User: A phenylalanine on a helix sits beside an exposed strand edge in my target, a thioesterase domain-containing protein from Bacteroidota. How does a minibinder fit there?

Target: MKNHFKKLEEMYLKANINSIVFDSSTILIKEGEAKISLNVSEKYFHALGAIHGCVYFKLLDDAAYFSVSSIVKDYFILTTSFQINILKPVKRGQIHAIGKVKFSSKNLFTAQSSLFNEQGVEVAFGTGNFVLSKSELTKNIGY

Starting binder: DSARVVVSYNSPEGRVVLIVKARERDGVLTISVRSNDPDFFQMFKDFLLAPMGADDVESTARVARQFAEEVARRFGN

Predicted structure:
């Protein structure tokens, strides 16, 4: 039987947005932490030739989200707020986001995430708040 | 340089609100999104597309206004 971390990794990779649009994505989850990688491609670029802000937001939110989801069994969590800070443009290479839980309670969670370029430089970071939902993690959603 | 876009609609359970803020200062672009309804936040995440020519305050506000137009079409008053 697959453990919770492996089920979450598969759920992430099976989601259409990740399998079709962000198709070079990888994810590795451990307790309280998620690491997501992506190969930069021109399909993610704005007109000036660097990745769009939505790519930063997605990677940072996903990494933070799955860091929290790693410590929450049986139920979805939902994002209620997320803030990002974009520090540097990204034009090439493999980038990776690392999300870590910072605070957890019965129903409320806070996590932070950082995005690093191929040279190991932090290009963005974010902080998010999440709530426990009553929607169950099931095989119908790829869990 | 900053922008604030409020997207909202009325539901039977009350007013549903999502707020997007963008600010650029000293070369750092800060983008904040929050909602009083986590499902509405998820709707924004699903809508989030990259139609922008540059990643700045104006383009962030444009995406948020495009979301507002979609919400108006879906929940139209």
């Amino acid at each position: 039987m697959k453990n919770h971390f492996k089920k979450l990794e598969e759920m992430y990779l099976k989601a259409n947005i990740n399998s079709i649009v962000f198709d070079s994505s990888t994810i590795l989850i451990k307790e309280g932490e998620a690491k997501i990688s992506l190969n930069v491609s021109e399909k993610y670029f704005h007109a000036l030739g660097a990745i769009h802000g939505c790519v930063y937001f997605k990677l940072l939110d996903d990494a933070a989200y799955f860091s929290v989801s790693s410590i929450v069994k049986d139920y979805f969590i939902l994002t209620t707020s997320f803030q990002i800070n974009i520090l540097k443009p990204v034009k090439r290479g493999q980038i990776h986001a690392i999300g870590k839980v910072k605070f957890s309670s019965k129903n409320l969670f806070t996590a932070q995430s950082s995005l690093f370029n191929e040279q190991g430089v932090e290009v963005a970071f974010g902080t998010g708040n999440f709530v426990l939902s009553k929607s169950e993690l099931t095989k119908n959603i790829g869990y | 340089d900053s922008a604030r876009v409020v997207v909202s609609y009325n539901s039977p359970e009350g007013r549903v609100v999502l707020i997007v803020k963008a600010r650029e200062r000293d070369g750092v672009l800060t983008i904040s999104v929050r909602s009083n309804d986590p499902d509405f936040f998820q709707m924004f995440k699903d809508f989030l597309l990259a139609p922008m020519g540059a990643d700045d305050v104006e383009s962030t506000a444009r995406v948020a206004r495009q979301f507002a137009e979609e919400v108006a079409r879906r929940f139209g008053n």

Advisor: The binder's third strand pairs with the target's edge strand, while its first helix reaches that phenylalanine, Phe57. All structures and outcomes here are computed predictions, not measurements. Each design is built on and compared with the best design so far, initially your starting binder.

User: In the binder, do proline in place of Ser32 and methionine in place of Phe41 push affinity up or down?

Advisor: Down, by prediction. Pro32 still touches target Gln83, but proline suits strands poorly. Met41, on the first helix, keeps target Thr79 and Ser81 while losing Thr80. Either substitution could be responsible.

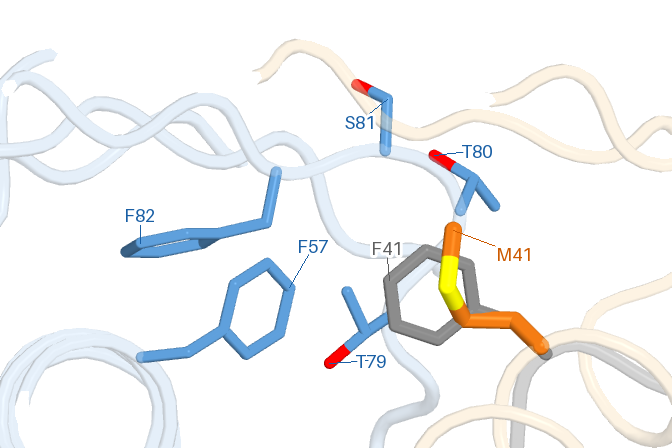
Methionine in place of Phe41 near target Thr79, Thr80 and Ser81, with the old side chain gray, the new orange and target residues blue. In every panel, a dashed line is a polar contact in that particular model; the description keeps to bonds found in a majority of the models.

User: Categorise glycine in place of Ala54: affinity-enhancing, reducing or neutral.

Advisor: Neutral, as modelled. This loop alanine has no steady target contact to lose. Glycine adds a backbone hydrogen bond with target Gly53, to no evident benefit.

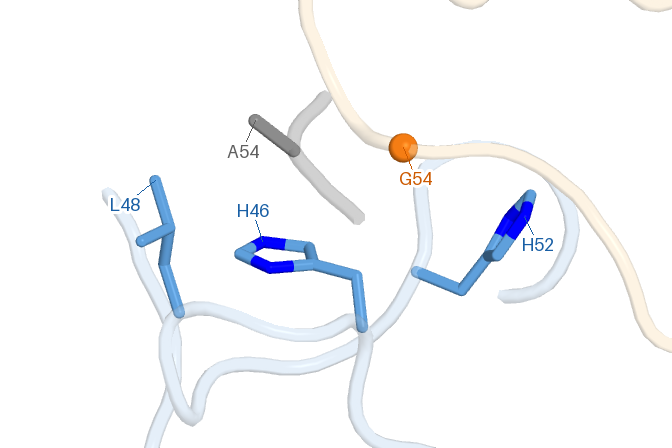
Glycine in place of Ala54, near target His46 and His52.

User: Does aspartate in place of Ile31 hurt binding?

Advisor: Yes, predicted binding suffers. This strand position keeps its backbone hydrogen bond with target Ile84 but stops packing against it. A short, charged side chain probably makes a poor partner for isoleucine.

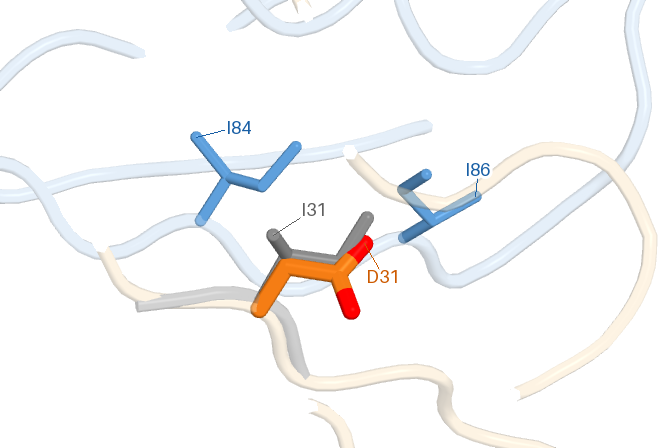
Aspartate in place of Ile31, beside target Ile84 and Ile86.

User: Which way does asparagine in place of Lys45 move affinity?

Advisor: Neither way, the prediction suggests. This helix position gives up its salt bridge with target Asp61, which asparagine only grazes. Binder Phe41 gains contact with target Phe57, perhaps compensating.

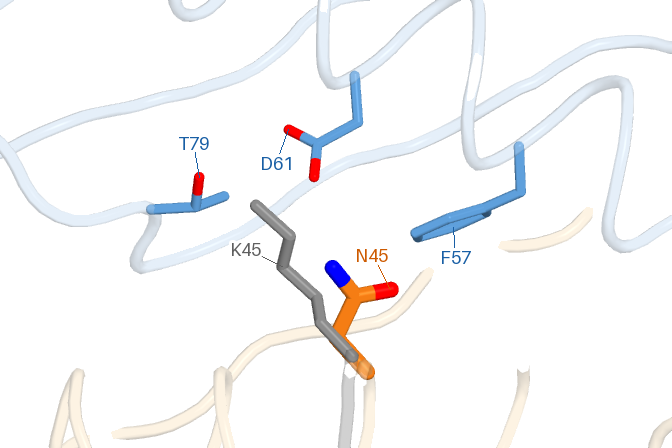
Asparagine in place of Lys45, near target Phe57 and Asp61.

User: How would you class tryptophan in place of Val28 with isoleucine in place of Leu49?

Advisor: Affinity-reducing, by prediction. On the strand, Trp28 adds target Phe125 to valine's partners, Asn85 and Leu87. On the helix, Ile49 trades a faint touch of target Cys54 for packing on Ile17. These added contacts don't explain the decline.

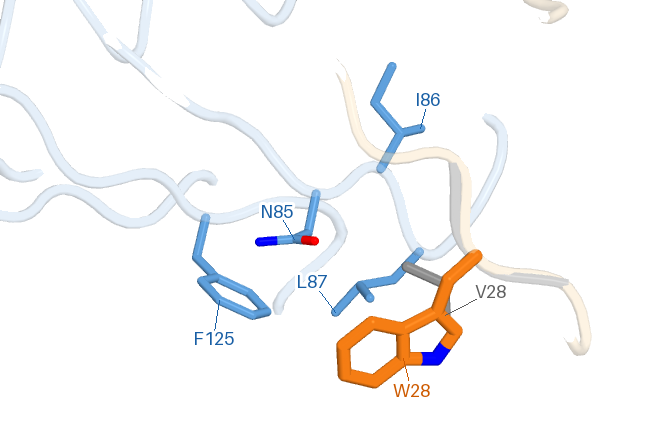
Tryptophan in place of Val28, with target Asn85, Leu87 and Phe125.

User: Would histidine in place of Ser35 harm binding?

Advisor: Yes, the expected loss is large. Serine's backbone bonds with target Thr80 at the end of the paired strand, whereas the histidine design has no reliable placement on the target. The ring may be too bulky here.

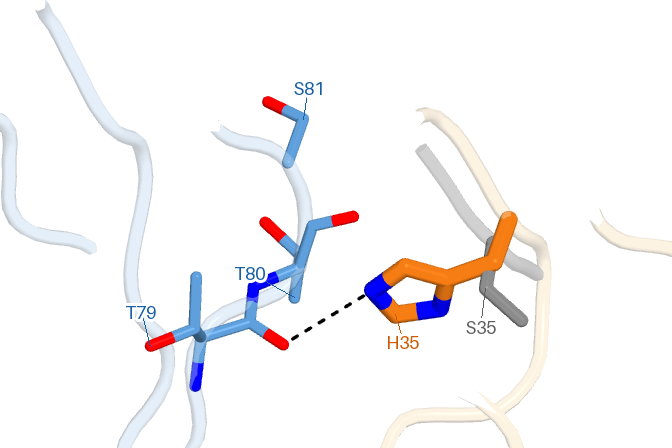
Histidine in place of Ser35, near target Thr79, Thr80 and Ser81.

User: Up or down for glutamine in place of Phe41?

Advisor: Predicted affinity goes down. Glutamine retains target Thr79 and Thr80 but loses Ser81. A flexible, polar side chain probably covers this stretch less well than a flat ring.

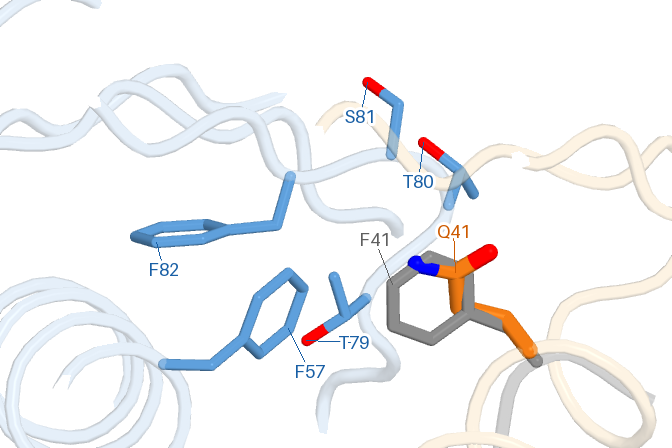
Glutamine in place of Phe41, facing target Thr79, Thr80 and Ser81.

User: What category fits glycine in place of Met52?

Advisor: Strongly affinity-enhancing, as modelled, making this the best design so far. Methionine hydrogen-bonds to target His52 through its backbone, while glycine merely brushes His52 and Cys54. The gains lie elsewhere: binder Phe41 reaches target Phe57 and Phe82, and binder Lys45 adds a salt bridge with target Asp62. A more flexible loop may let the helix settle closer.

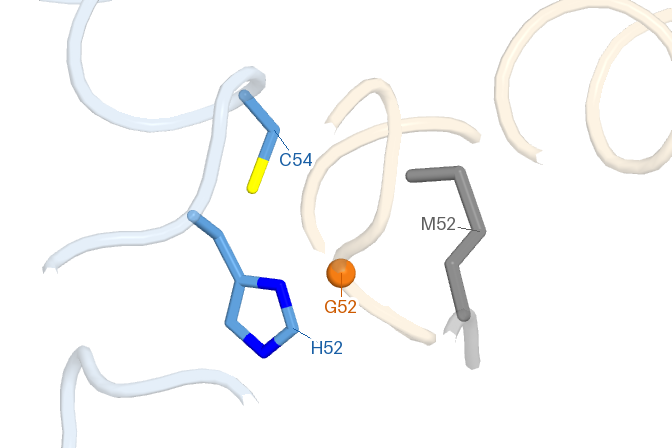
Glycine in place of Met52 near target His52 and Cys54, with the old binder laid onto the new pose.

User: With Gly52 carried forward, does alanine in place of Leu29 cost anything?

Advisor: Yes, a great deal of predicted affinity. The strand keeps its backbone bond with target Ile86, but alanine seems too short to pack against it. Binder Asp55 also loses hydrogen bonds to target His52 and Gly53.

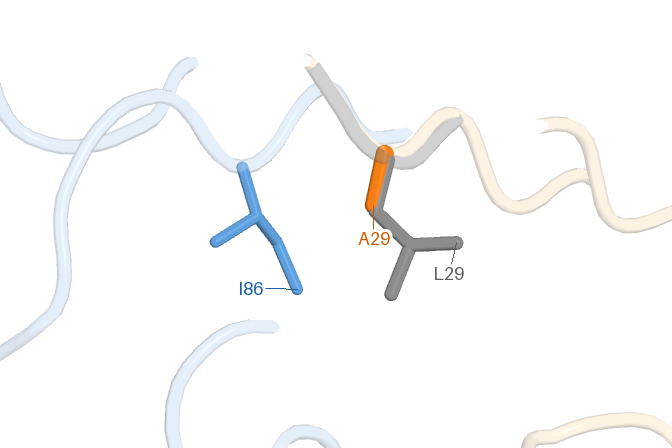
Alanine in place of Leu29, opposite target Ile86.

User: Where do proline in place of Phe41 and valine in place of Ala54 send affinity?

Advisor: Far down, by prediction. Pro41 loses target Phe57, Ser81 and Phe82, and may distort the helix. Val54 keeps alanine's packing on target Gly53 and adds a backbone bond, but binder Asp55 loses hydrogen bonds. The two effects cannot be separated.

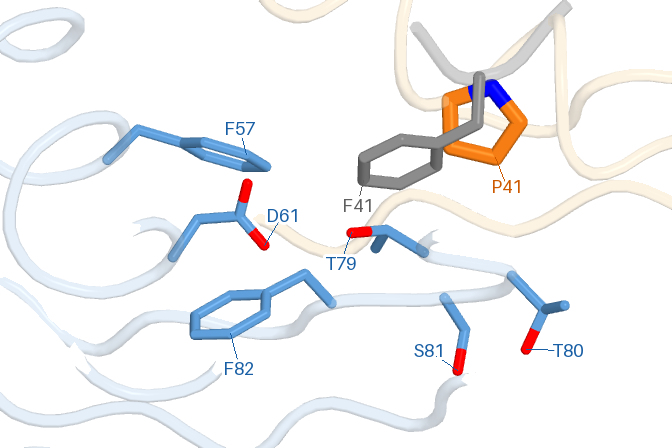
Proline in place of Phe41, with target Phe57, Thr79, Thr80 and Phe82.

User: Categorise glutamine in place of Val33 with histidine in place of Pro38.

Advisor: Heavily affinity-reducing, as computed. Gln33 preserves the strand's contacts with target Phe57 and Phe82, but puts a polar group in aromatic surroundings. His38, on the helix, keeps target Leu78 and loses Thr80. Either or both may matter.

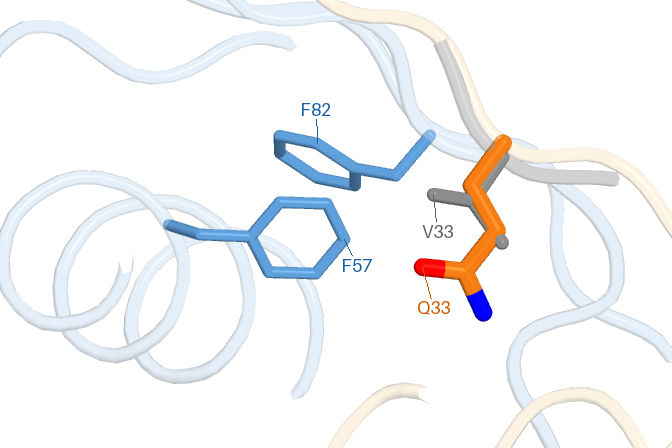
Glutamine in place of Val33, beside target Phe57 and Phe82.

User: Is valine in place of Gly27 harmful to binding?

Advisor: Yes, severely so in the prediction. Glycine only skims target Ile86 and Leu87, yet with valine no convincing complex emerges. The loop entering the strand may need a backbone shape that valine resists.

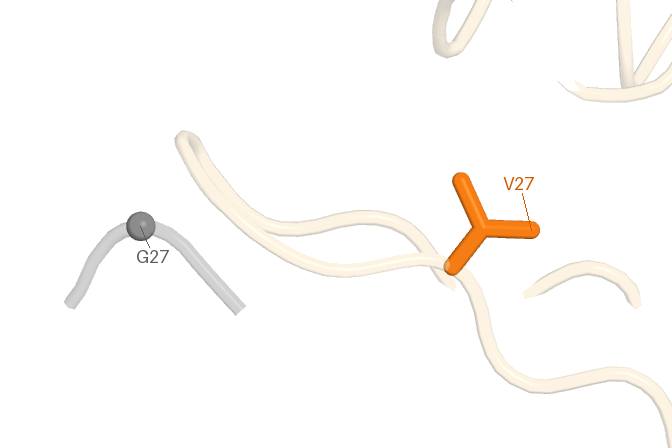
Valine in place of Gly27, laid onto the earlier design's pose, with no target residue close enough to draw.

User: Does lysine in place of Ile31 raise or lower affinity?

Advisor: It lowers predicted affinity sharply. Lysine keeps both the backbone bond and the packing with target Ile84, though binder Leu48 loses target Cys54. Since aspartate also fares badly, this hydrophobic spot seems to dislike either charge.

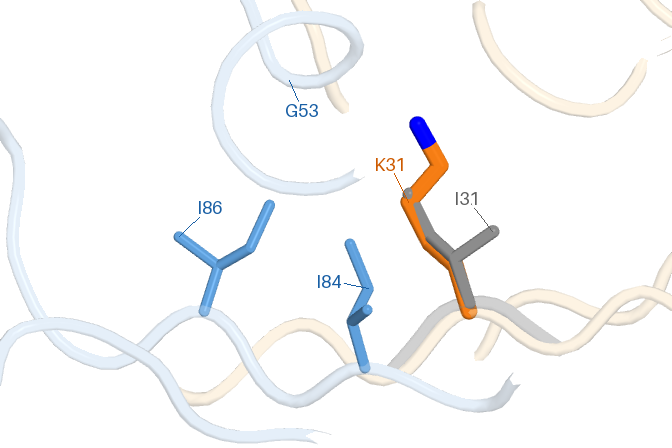
Lysine in place of Ile31, with target Ile84 and Ile86.

User: And the category for histidine in place of Lys45?

Advisor: Strongly affinity-reducing, as modelled. Histidine packs on target Phe57 and hydrogen-bonds to Asp61, but forfeits salt bridges with Asp61 and Asp62. Asparagine is tolerated in the starting binder, so lysine may matter more once it reaches both aspartates, or the ring may fit poorly.

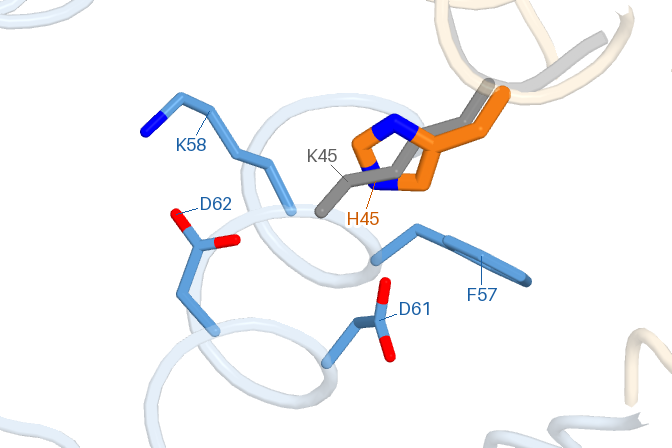
Histidine in place of Lys45, near target Phe57, Asp61 and Asp62.

User: Do alanine in place of Arg34 and glutamate in place of Gln66 hurt binding?

Advisor: No, they are predicted to help, and this becomes the best design so far. Ala34, on the strand, touches target Ser81 just as arginine does. Position 66, on the second helix, has no lasting target contact either way. The contacts explain neither the gain nor which substitution supplies it.

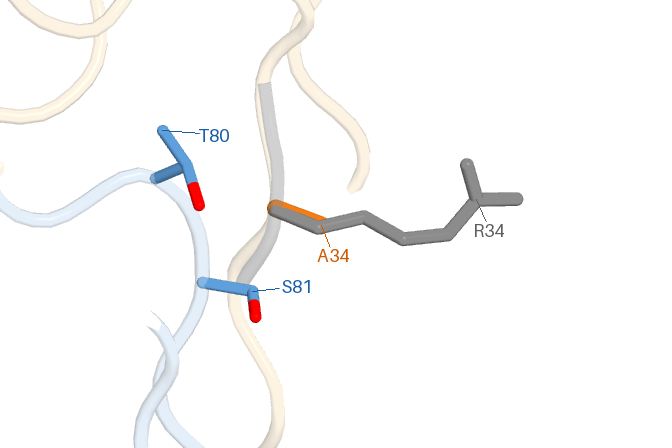
Alanine in place of Arg34, beside target Thr80 and Ser81.

User: Keeping those, does serine in place of Asp1 shift affinity?

Advisor: The prediction hardly moves. Neither residue at the binder's tip makes steady contact with the target, so aspartate stays.

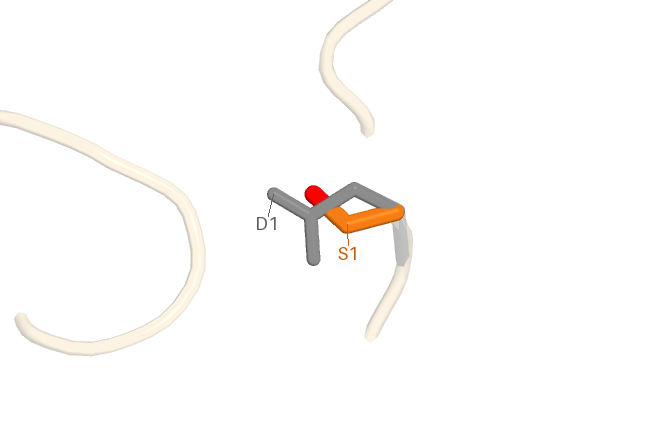
Serine in place of Asp1, with no target residue close enough to draw.

User: How would you class glycine in place of Ala54 in this background?

Advisor: Sharply affinity-reducing, by prediction. Alanine now packs on target Gly53, which glycine scarcely reaches. Binder Gly53 also loses backbone bonds with target Gly53 and Cys54. A substitution that is neutral in the starting binder seems costly once this loop sits against the target.

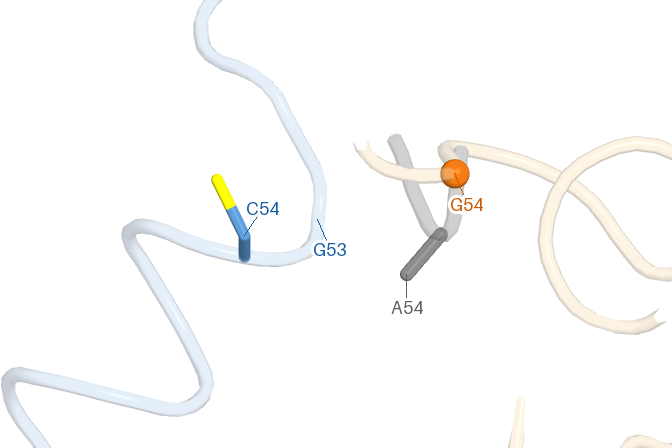
Glycine in place of Ala54, near target Gly53 and Cys54.

User: Which design is best overall, and what does this target want?

Advisor: The one carrying Ala34, Gly52 and Glu66, with a confidently modelled interface and far better predicted binding than the start.

Final binder: DSARVVVSYNSPEGRVVLIVKARERDGVLTISVASNDPDFFQMFKDFLLAPGGADDVESTARVAREFAEEVARRFGN

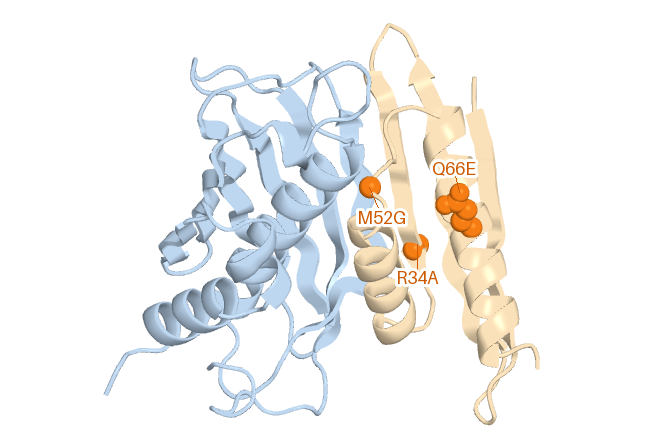
The final complex, with the target pale blue, the binder pale orange and side chains that differ from the start as orange spheres.

The predictions favor a binder strand whose positions 29, 31, 33 and 35 form backbone bonds with target Ile86, Ile84, Phe82 and Thr80. Hydrophobic Leu29 and Ile31 cover the two isoleucines, Val33 meets target Phe57, and small Ser35 ends the pairing.

On the binder's helix, they favor aromatic Phe41 against target Phe57 and residues 79 to 82, with positively charged Lys45 reaching target Asp61 and Asp62. In the following loop, binder Gly52 appears to help Gly53, Ala54 and Asp55 settle against target residues 52 to 54.

They argue against charge at binder position 31, a small side chain at 29, bulk at 27 or 35, and giving up the ring at 41. Once the loop is seated, they also disfavor histidine at 45 and glycine at 54.